Reading an antibody interface on a transposase domain

The surface this antibody covers is built from helices and a connecting loop, with exposed aromatic and aliphatic side chains bordered by lysines and arginines. It belongs to a Tn5 transposase dimerisation domain-containing protein from Flavobacteriaceae. All structures here are computed, so every effect on binding is a prediction rather than a measurement.

Target sequence: MEVVIKLFLMRFAYAEPELEISSKSCFTEEEEEFLEHQIEQLEGKTEKQKNPYKQKDLKRYVWVIARLGGWKGYESKRHPGITTLWIGLKYFKAAMEGWTISRNVSTR

Starting antibody variable domains: VH: EVQLVQSGAEVKKPGSSVKVSCKASGYSSSLQVVHWVRQAPGQSLEWIGYIIASRGLTDYNQKFKNRATLTVDNPTNTAYMELSSLRSEDTAFYYCVNDKDGKQYWGQGTLVTVSS VL: DIQLTQSPSTLSASVGDRVTITCRASESTPDDDLNLLTWFQQKPGKAPKLLMYAEGFHQSGVPSRFSGSGSGTEFTLTISSLQPDDFATYYCQQLGGNDISFGQGTKVEVK

A model of the two together, with the target as the first chain:
């Protein structure tokens, strides 16, 4: 139930760009912190290769989820599809678990 | 329009391997997420796995994870599915599916026949 | 391991009929397992075509007479008024955790 709602909201956020949907609708503060780190790793050097959305905008983090699912970003004329987002969420959940473990070790 | 062209039909003996290719052609076609699905004649669809072309990351149906290998050659926009230790039950049409930008593009299918 | 069972396996119907196809999962799909149900249509000699995801999702270009509903272990695809183009085999698919599976199919054929 909740995953289906997240997929809907993420796709809807791109379909309605004039509306700013809060990132809190889909992500916790800890998850947003990890996603900010992922943005740095996914961005290229040119402006069109950078994430164009501001913090707390859901679209900013949907960009990450979609890229994890294989979406091409700036080269695509289409919004990320539901299956792309589903795959992205699957890898995000695995990566989030690993990052949480790594943070606990590094704070020693 | 994106067109996926798969390699031709194959006849194999039990215990051998098969490698099916799937090439994206047409205008600006590139592979994004490539799924492989099979269908035995008159039977249901069966998912084998997928590969994320840009990352080389794969996920497999548990049934196939020890026998199937999915790869992509990005310069040629070609995906490959290799299935080893073939059995008669593996006789099926094998399809590649490029899941790109919210749309699914299907190959024409490749018949693999496994007979002793 | 989630197994999907469709019913009926074969359905005879006439143009204009309301058609309902059921897909039942062998176990409930937990919220944290990324479970997503999908419906496909396949005509003889053709590759399958994606119709819709879960309740409230459908692909662009899919006629409004197709609707989906359900939750937990039971899902339905309904065609409100069957058209000649709708005689085909329908499959449900579940994308879940470590398992992607298809139902065995429901053939909708002319009465």
């Amino acid at each position: 139930m909740e995953v289906v709602i997240k997929l809907f909201l993420m796709r809807f956020a791109y379909a309605e760009p004039e509306l700013e949907i809060s990132s809190k609708s889909c992500f916790t503060e800890e998850e947003e912190e990890f996603l900010e780190h992922q943005i740095e790793q996914l961005e290229g050097k040119t402006e069109k290769q950078k994430n164009p959305y501001k913090q707390k905008d859901l679209k900013r983090y949907v960009w990450v989820i979609a890229r994890l699912g294989g979406w091409k970003g700036y080269e695509s004329k289409r919004h990320p599809g539901i299956t792309t987002l589903w795959i992205g969420l699957k890898y995000f959940k695995a990566a989030m678990e690993g990052w949480t473990i790594s943070r606990n070790v590094s704070t020693r | 329009e994106v067109q996926l062209v798969q390699s031709g039909a194959e006849v194999k003996k039990p215990g051998s391997s098969v490698k099916v290719s799937c090439k994206a052609s047409g205008y600006s076609s590139s592979l994004q997420v490539v799924h492989w699905v099979r269908q035995a004649p008159g039977q249901s669809l069966e998912w084998i796995g997928y590969i994320i072309a840009s990352r080389g990351l794969t996920d497999y149906n548990q049934k196939f994870k020890n026998r199937a290998t999915l790869t992509v050659d990005n310069p040629t926009n070609t995906a490959y599915m290799e299935l080893s230790s073939l059995r008669s039950e593996d006789t099926a049409f094998y399809y590649c599916v490029n899941d790109k930008d919210g749309k699914q593009y299907w190959g024409q299918g490749t018949l693999v026949t496994v007979s002793s | 391991d989630i197994q999907l069972t469709q019913s009926p396996s074969t359905l005879s119907a006439s143009v204009g009929d309301r058609v309902t196809i059921t897909c039942r999962a062998s176990e409930s799909t937990p919220d944290d397992d990324l479970n997503l149900l999908t419906w496909f249509q396949q005509k003889p000699g053709k590759a399958p075509k994606l119709l819709m995801y879960a309740e409230g999702f459908h692909q662009s270009g899919v006629p409004s007479r197709f609707s989906g509903s359900g939750s937990g272990t039971e899902f339905t695809l309904t065609i409100s008024s069957l058209q000649p183009d709708d005689f085909a085999t329908y499959y449900c698919q579940q994308l879940g955790g470590n398992d992607i599976s298809f139902g065995q199919g429901t053939k909708v054929e002319v009465k």

Numbering runs sequentially along each chain. Antibody residues are labelled heavy or light, and all others belong to the target. Each mutant is compared with the baseline, the best design so far.

The first mutant combines heavy Gln32Glu with light Tyr53Trp and ranks about level with the starting design. Heavy position 32 leaves Gly70 and Trp71 for Lys72 in the target's loop. The larger ring at light 53 stays against Ile82 and reaches Phe8, but loses the hydrogen bond to Thr83. Gains and losses may cancel, and the baseline stays.

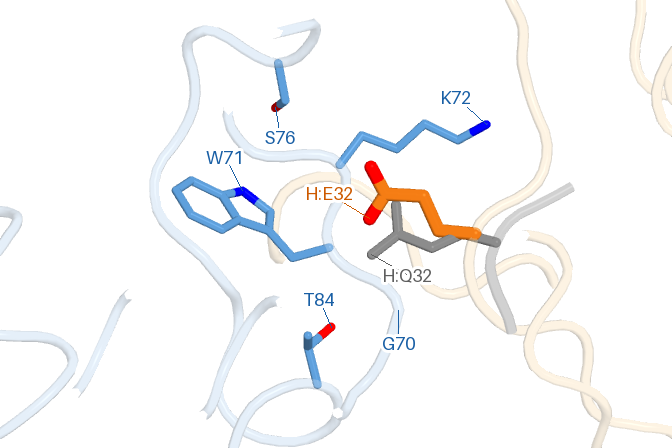
Heavy Gln32Glu near target Gly70, Trp71 and Lys72, with the old side chain gray, the new one orange and target residues blue. The close-ups each come from a single predicted structure, whose polar contacts are dashed; only those that persist from model to model count as bonds in the text.

With heavy Asp59Leu and light Phe57Tyr, the modelled interaction gets much weaker. The mutant cannot be placed reliably, so only the old contacts guide us. Leucine cannot keep the aspartate's salt bridge to Lys90, and tyrosine adds a hydroxyl to a ring that lay against nonpolar Phe8 and Ile82. Either could be costly.

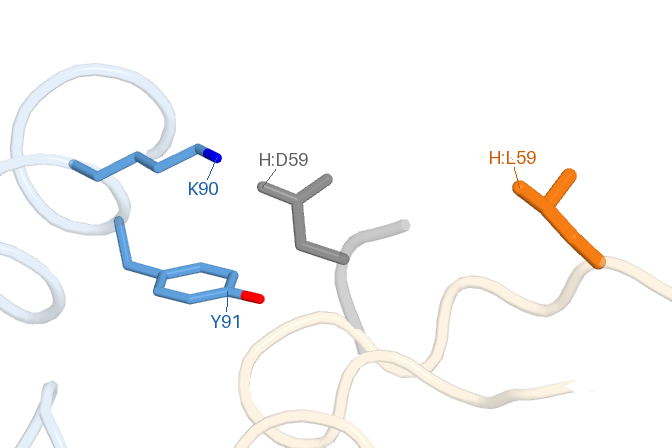
Heavy Asp59Leu, overlaid on the baseline pose, beside target Lys90 and Tyr91.

Heavy Tyr50Trp, Leu57Ala and Asp101Trp together are superior by the score. Heavy Trp50 keeps the tyrosine's contacts with Ile87 and Tyr91, extends to Trp86 and Lys90, and hydrogen-bonds to Tyr91. Heavy Ala57 still meets Tyr91, while heavy Trp101 gives up a hydrogen bond to Ser76 but remains against Arg78. Light Asp33 also gains a salt bridge to Lys93. Wider coverage of the helix is a plausible reason, though no swap is tested alone. All three enter the baseline.

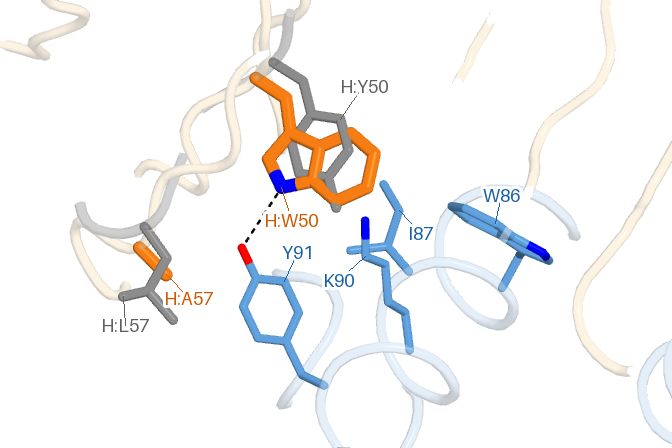
Heavy Tyr50Trp and Leu57Ala with target Trp86, Ile87, Lys90 and Tyr91.

A mutant carrying heavy Ile52Val, heavy Trp101Asp and light Asp31Pro ranks far lower. The shorter valine retains Tyr91 but no longer reaches Gly69. Heavy Asp101 recovers its bond to Ser76, evidently without rescuing the design. Light position 31 loses its faint contact with Lys93, and light Leu34 loses its backbone hydrogen bond to Trp86, perhaps because proline reshapes their shared loop.

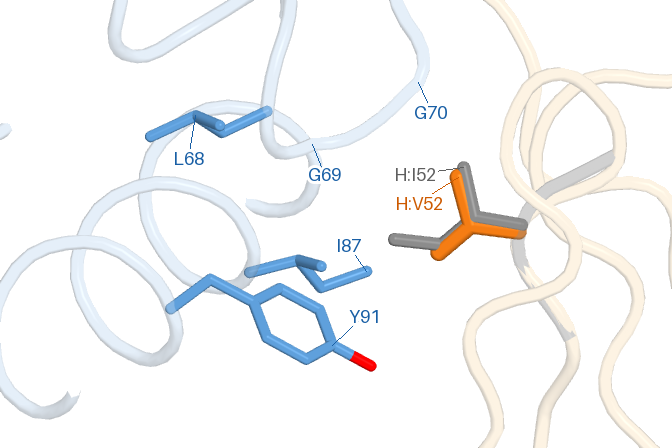
Heavy Ile52Val near target Gly69, Ile87 and Tyr91.

Pairing heavy Gln32Glu with light Phe57Leu gives a design that is greatly inferior by the score. In this baseline the glutamine lies against Gly70 and Trp71 and hydrogen-bonds to Thr84, whereas glutamate only brushes Trp71 and Lys72. Light Phe57 covers Val4, Phe8 and Ile82, but the smaller leucine just grazes the first two. Both sites loosen, and heavy Arg55 and Ala57 also lose their packing against Leu68 and Tyr91.

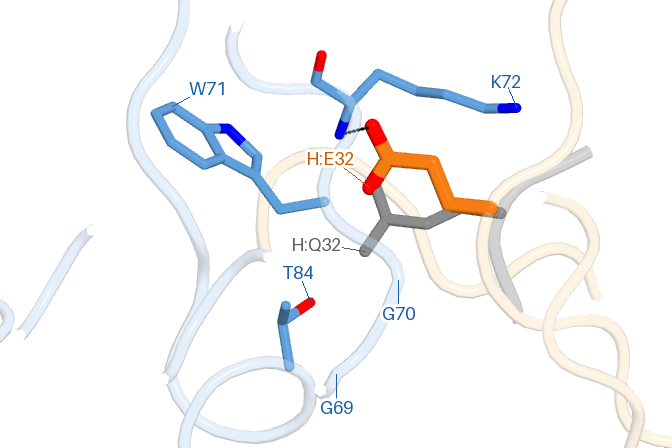
Heavy Gln32Glu among target Gly70, Trp71, Lys72 and Thr84.

The modelled interaction weakens sharply with heavy Ser28Asn and Gln32Glu. The asparagine makes only a glancing contact with Glu75, where serine had no steady partner. The glutamate bonds to the backbone of Lys72 but abandons Gly70, Trp71 and Thr84. That exchange may be unfavorable, although it hardly explains so large a drop.

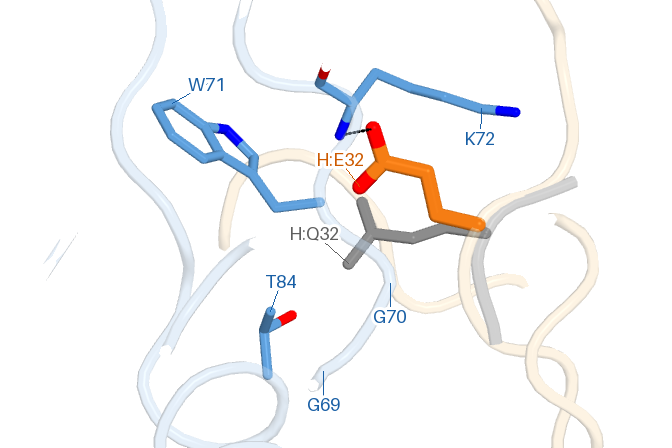
Heavy Gln32Glu beside target Gly70, Trp71, Lys72 and Thr84.

Heavy His35Gln with light Gly96Trp ranks much lower, and no dependable complex emerges. Both original residues sit at the edge of contact, the histidine near Thr83 and Ile87, the glycine near Trp86 and Lys90. Slight contact need not mean spare room: tryptophan may crowd the site, or the histidine may support the antibody's own structure.

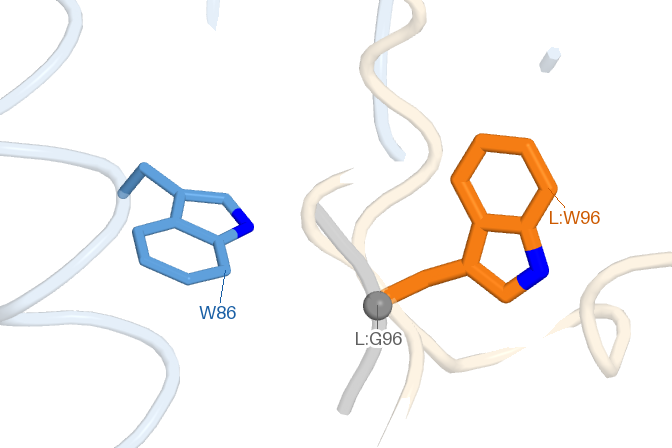
Light Gly96Trp next to target Trp86.

Heavy Ala57Pro plus light Leu95Thr is far inferior by the score, with the binding geometry left uncertain. Proline restricts the backbone where alanine met Tyr91. Threonine puts a shorter, more polar group where leucine rested against Trp86. Either could disturb the fit to these aromatic residues.

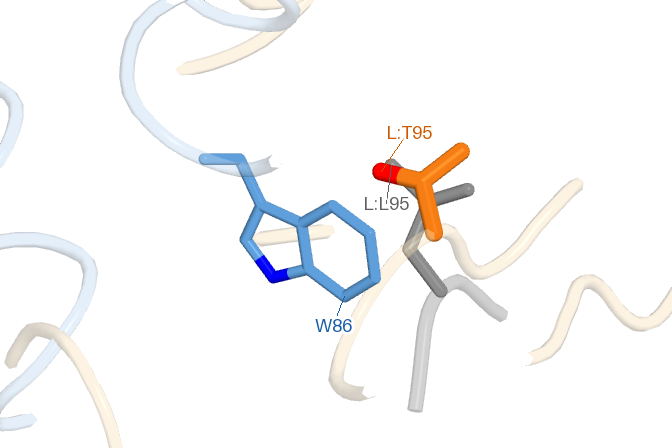
Light Leu95Thr, overlaid on the baseline pose, beside target Trp86.

Swapping heavy Trp50Tyr and Asp99Glu makes the modelled interaction much weaker. Tyrosine holds only Ile87, giving up Trp86, Lys90 and Tyr91. The longer glutamate adds a hydrogen bond to Thr83, but heavy Gln32 loses its bond to Thr84 and light Leu36 leaves Lys-free, nonpolar Leu7. The new bond seems poor compensation for so much lost contact.

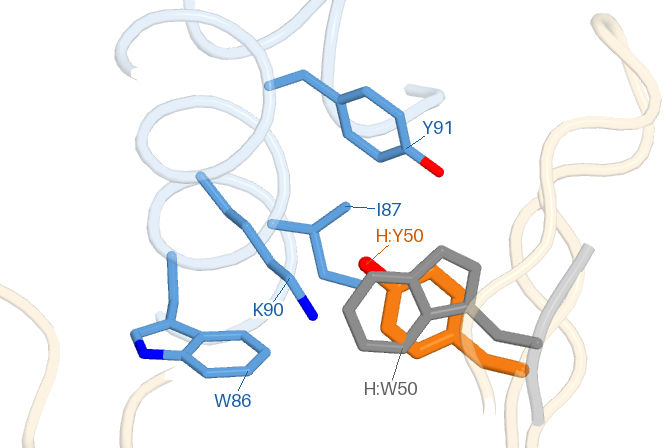
Heavy Trp50Tyr facing target Trp86, Ile87, Lys90 and Tyr91.

Heavy Ile52Val and light Leu34Ile together rank far below the baseline. These swaps look conservative, yet the antibody finds no convincing position. Light Leu34 lay along Lys90 and Lys93 with its backbone bonded to Trp86, and isoleucine's branching closer to the backbone might upset that arrangement. Valine at heavy 52, shared with an earlier low-ranking mutant, is also suspect.

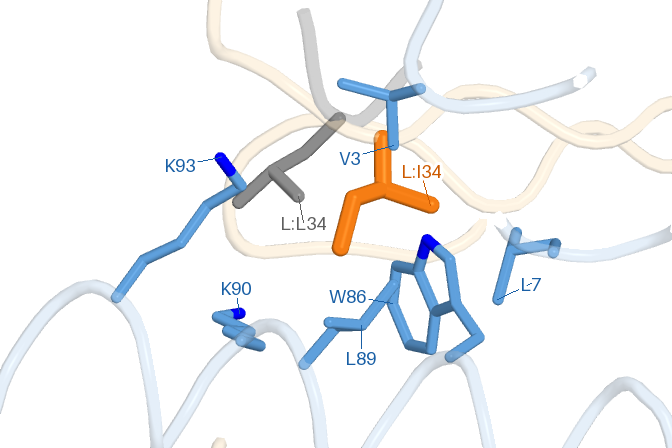
Light Leu34Ile near target Trp86, Leu89, Lys90 and Lys93.

The mutant with heavy Val33Ser and light Tyr53Trp ranks higher. Serine only skims Gly69 and Ile87, where valine sat firmly against Ile87. This time light Trp53 preserves both the Ile82 contact and the Thr83 hydrogen bond, and light Ile100 comes to rest against Trp86. A subtle resettling of the interface may be responsible, but the contacts do not show which swap helps. Both are carried forward.

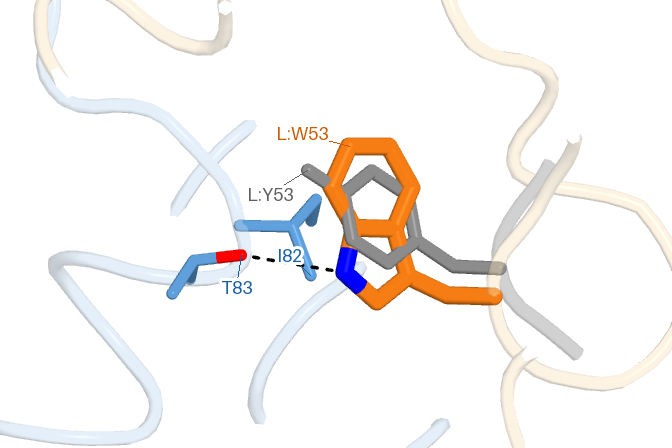
Light Tyr53Trp with target Ile82 and Thr83.

Heavy Arg55Ile, light Phe57Ile and light Leu95Trp leave the design greatly inferior by the score and without a trustworthy pose. Isoleucine cannot reproduce the arginine's hydrogen bond to the Leu68 backbone. The aromatic ring against Val4 and Phe8 is also removed, and a much bulkier residue must fit beside Trp86. Their individual costs cannot be separated.

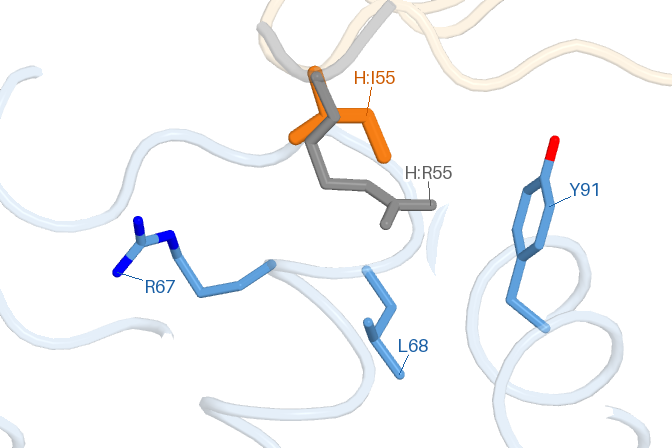
Heavy Arg55Ile, overlaid on the baseline pose, near target Arg67, Leu68 and Tyr91.

With heavy Trp50Tyr and Gly102Asp, the modelled interaction gets weaker. The aspartate forms a salt bridge with Arg11, where glycine merely approached Gly81, and heavy Asp99 gains hydrogen bonds to Thr83 and Thr84. However, tyrosine again retains only Ile87, and light Trp53 loses its bond to Thr83. The repeated retreat at heavy 50 suggests that tryptophan suits this site better.

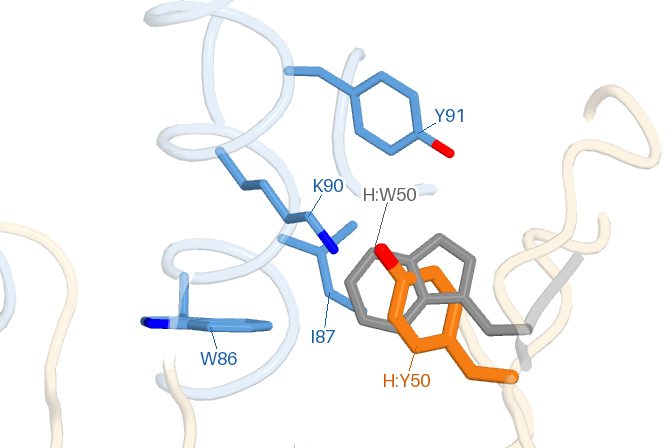
Heavy Trp50Tyr alongside target Trp86, Ile87, Lys90 and Tyr91.

Light Asp31Tyr with light Leu34Pro ranks much lower, and its placement is unresolved. The aspartate had little contact beyond a brush with Lys93, whereas the leucine touched Trp86, Lys90 and Lys93. Proline has less reach and no backbone NH, so it could compromise both that packing and the backbone bond to Trp86.

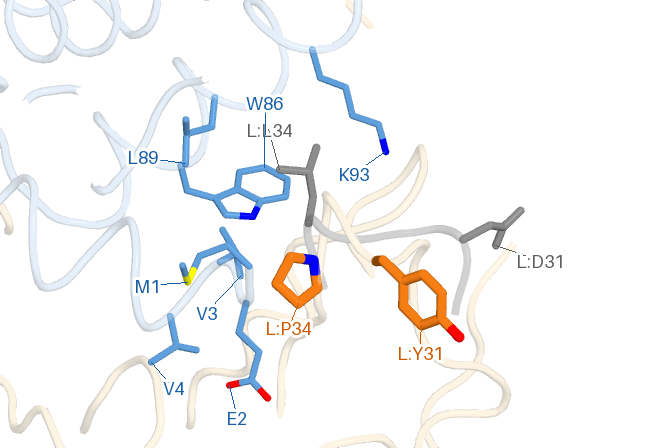
Light Leu34Pro and Asp31Tyr, overlaid on the baseline pose, near target Val3, Trp86 and Lys93.

Heavy Gln32Glu together with heavy Ser54Tyr is superior by the score. Serine was only marginally in contact with Gly70 and Lys72, while tyrosine lies against Arg67 and Gly70 and hydrogen-bonds to the Arg67 backbone. The glutamate trades the Thr84 bond for one to the Lys72 backbone and, unlike in earlier mutants, keeps its hold on Gly70 and Trp71. Heavy Ser30 also gains a hydrogen bond to Glu75. The value of glutamate therefore seems to depend on its surroundings. Both swaps join the baseline.

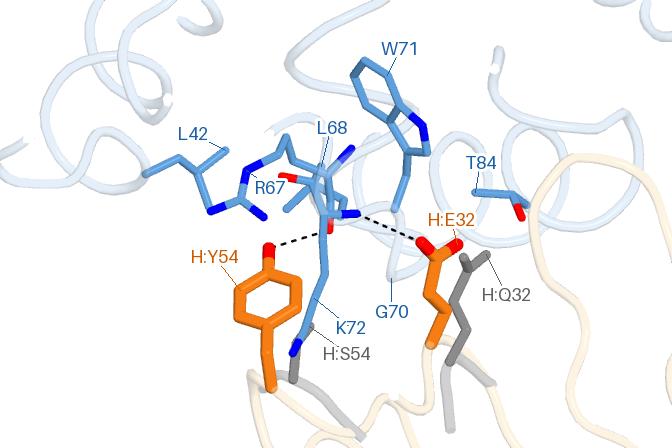
Heavy Gln32Glu and Ser54Tyr with target Arg67, Gly70, Trp71 and Lys72.

This mutant is the best overall, ranking far above the start with a confidently predicted interface. It carries heavy Gln32Glu, Val33Ser, Tyr50Trp, Ser54Tyr, Leu57Ala and Asp101Trp, plus light Tyr53Trp.

Final sequence: VH: EVQLVQSGAEVKKPGSSVKVSCKASGYSSSLESVHWVRQAPGQSLEWIGWIIAYRGATDYNQKFKNRATLTVDNPTNTAYMELSSLRSEDTAFYYCVNDKWGKQYWGQGTLVTVSS VL: DIQLTQSPSTLSASVGDRVTITCRASESTPDDDLNLLTWFQQKPGKAPKLLMWAEGFHQSGVPSRFSGSGSGTEFTLTISSLQPDDFATYYCQQLGGNDISFGQGTKVEVK

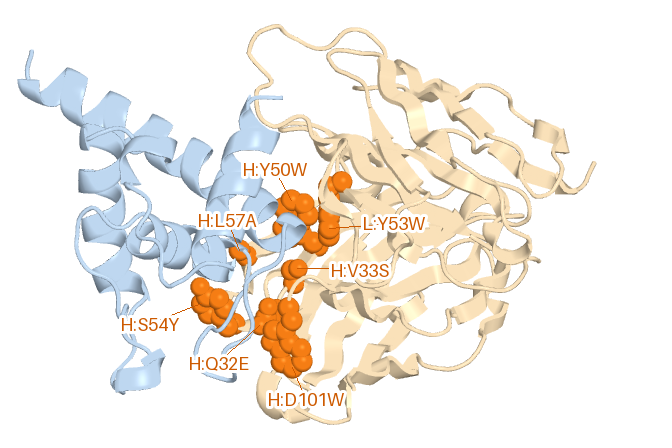
The whole final complex, with the target pale blue, the antibody pale orange and side chains that differ from the start as orange spheres.

The predictions favor broad coverage of the target helix bearing Trp86, Ile87 and Tyr91, with tryptophan at heavy 50 and leucines at light 34 and 95. Aromatic rings at light 53 and 57 suit the nonpolar patch around Val4, Phe8 and Ile82, while aspartates at heavy 59 and light 33 complement Lys90 and Lys93. Along the stretch from Arg67 to Lys72, the favored design has isoleucine at heavy 52 for packing, and glutamate, tyrosine and arginine at heavy 32, 54 and 55 to bond with the target's backbone. Heavy Trp101 covers Arg78.

The predictions discourage prolines in the contacting loops, extra bulk at light 95 and 96, smaller residues at heavy 50, heavy 52 and light 57, and trading broad packing for an isolated polar bond. Because the swaps always come in combinations, these preferences are inferences about positions working together.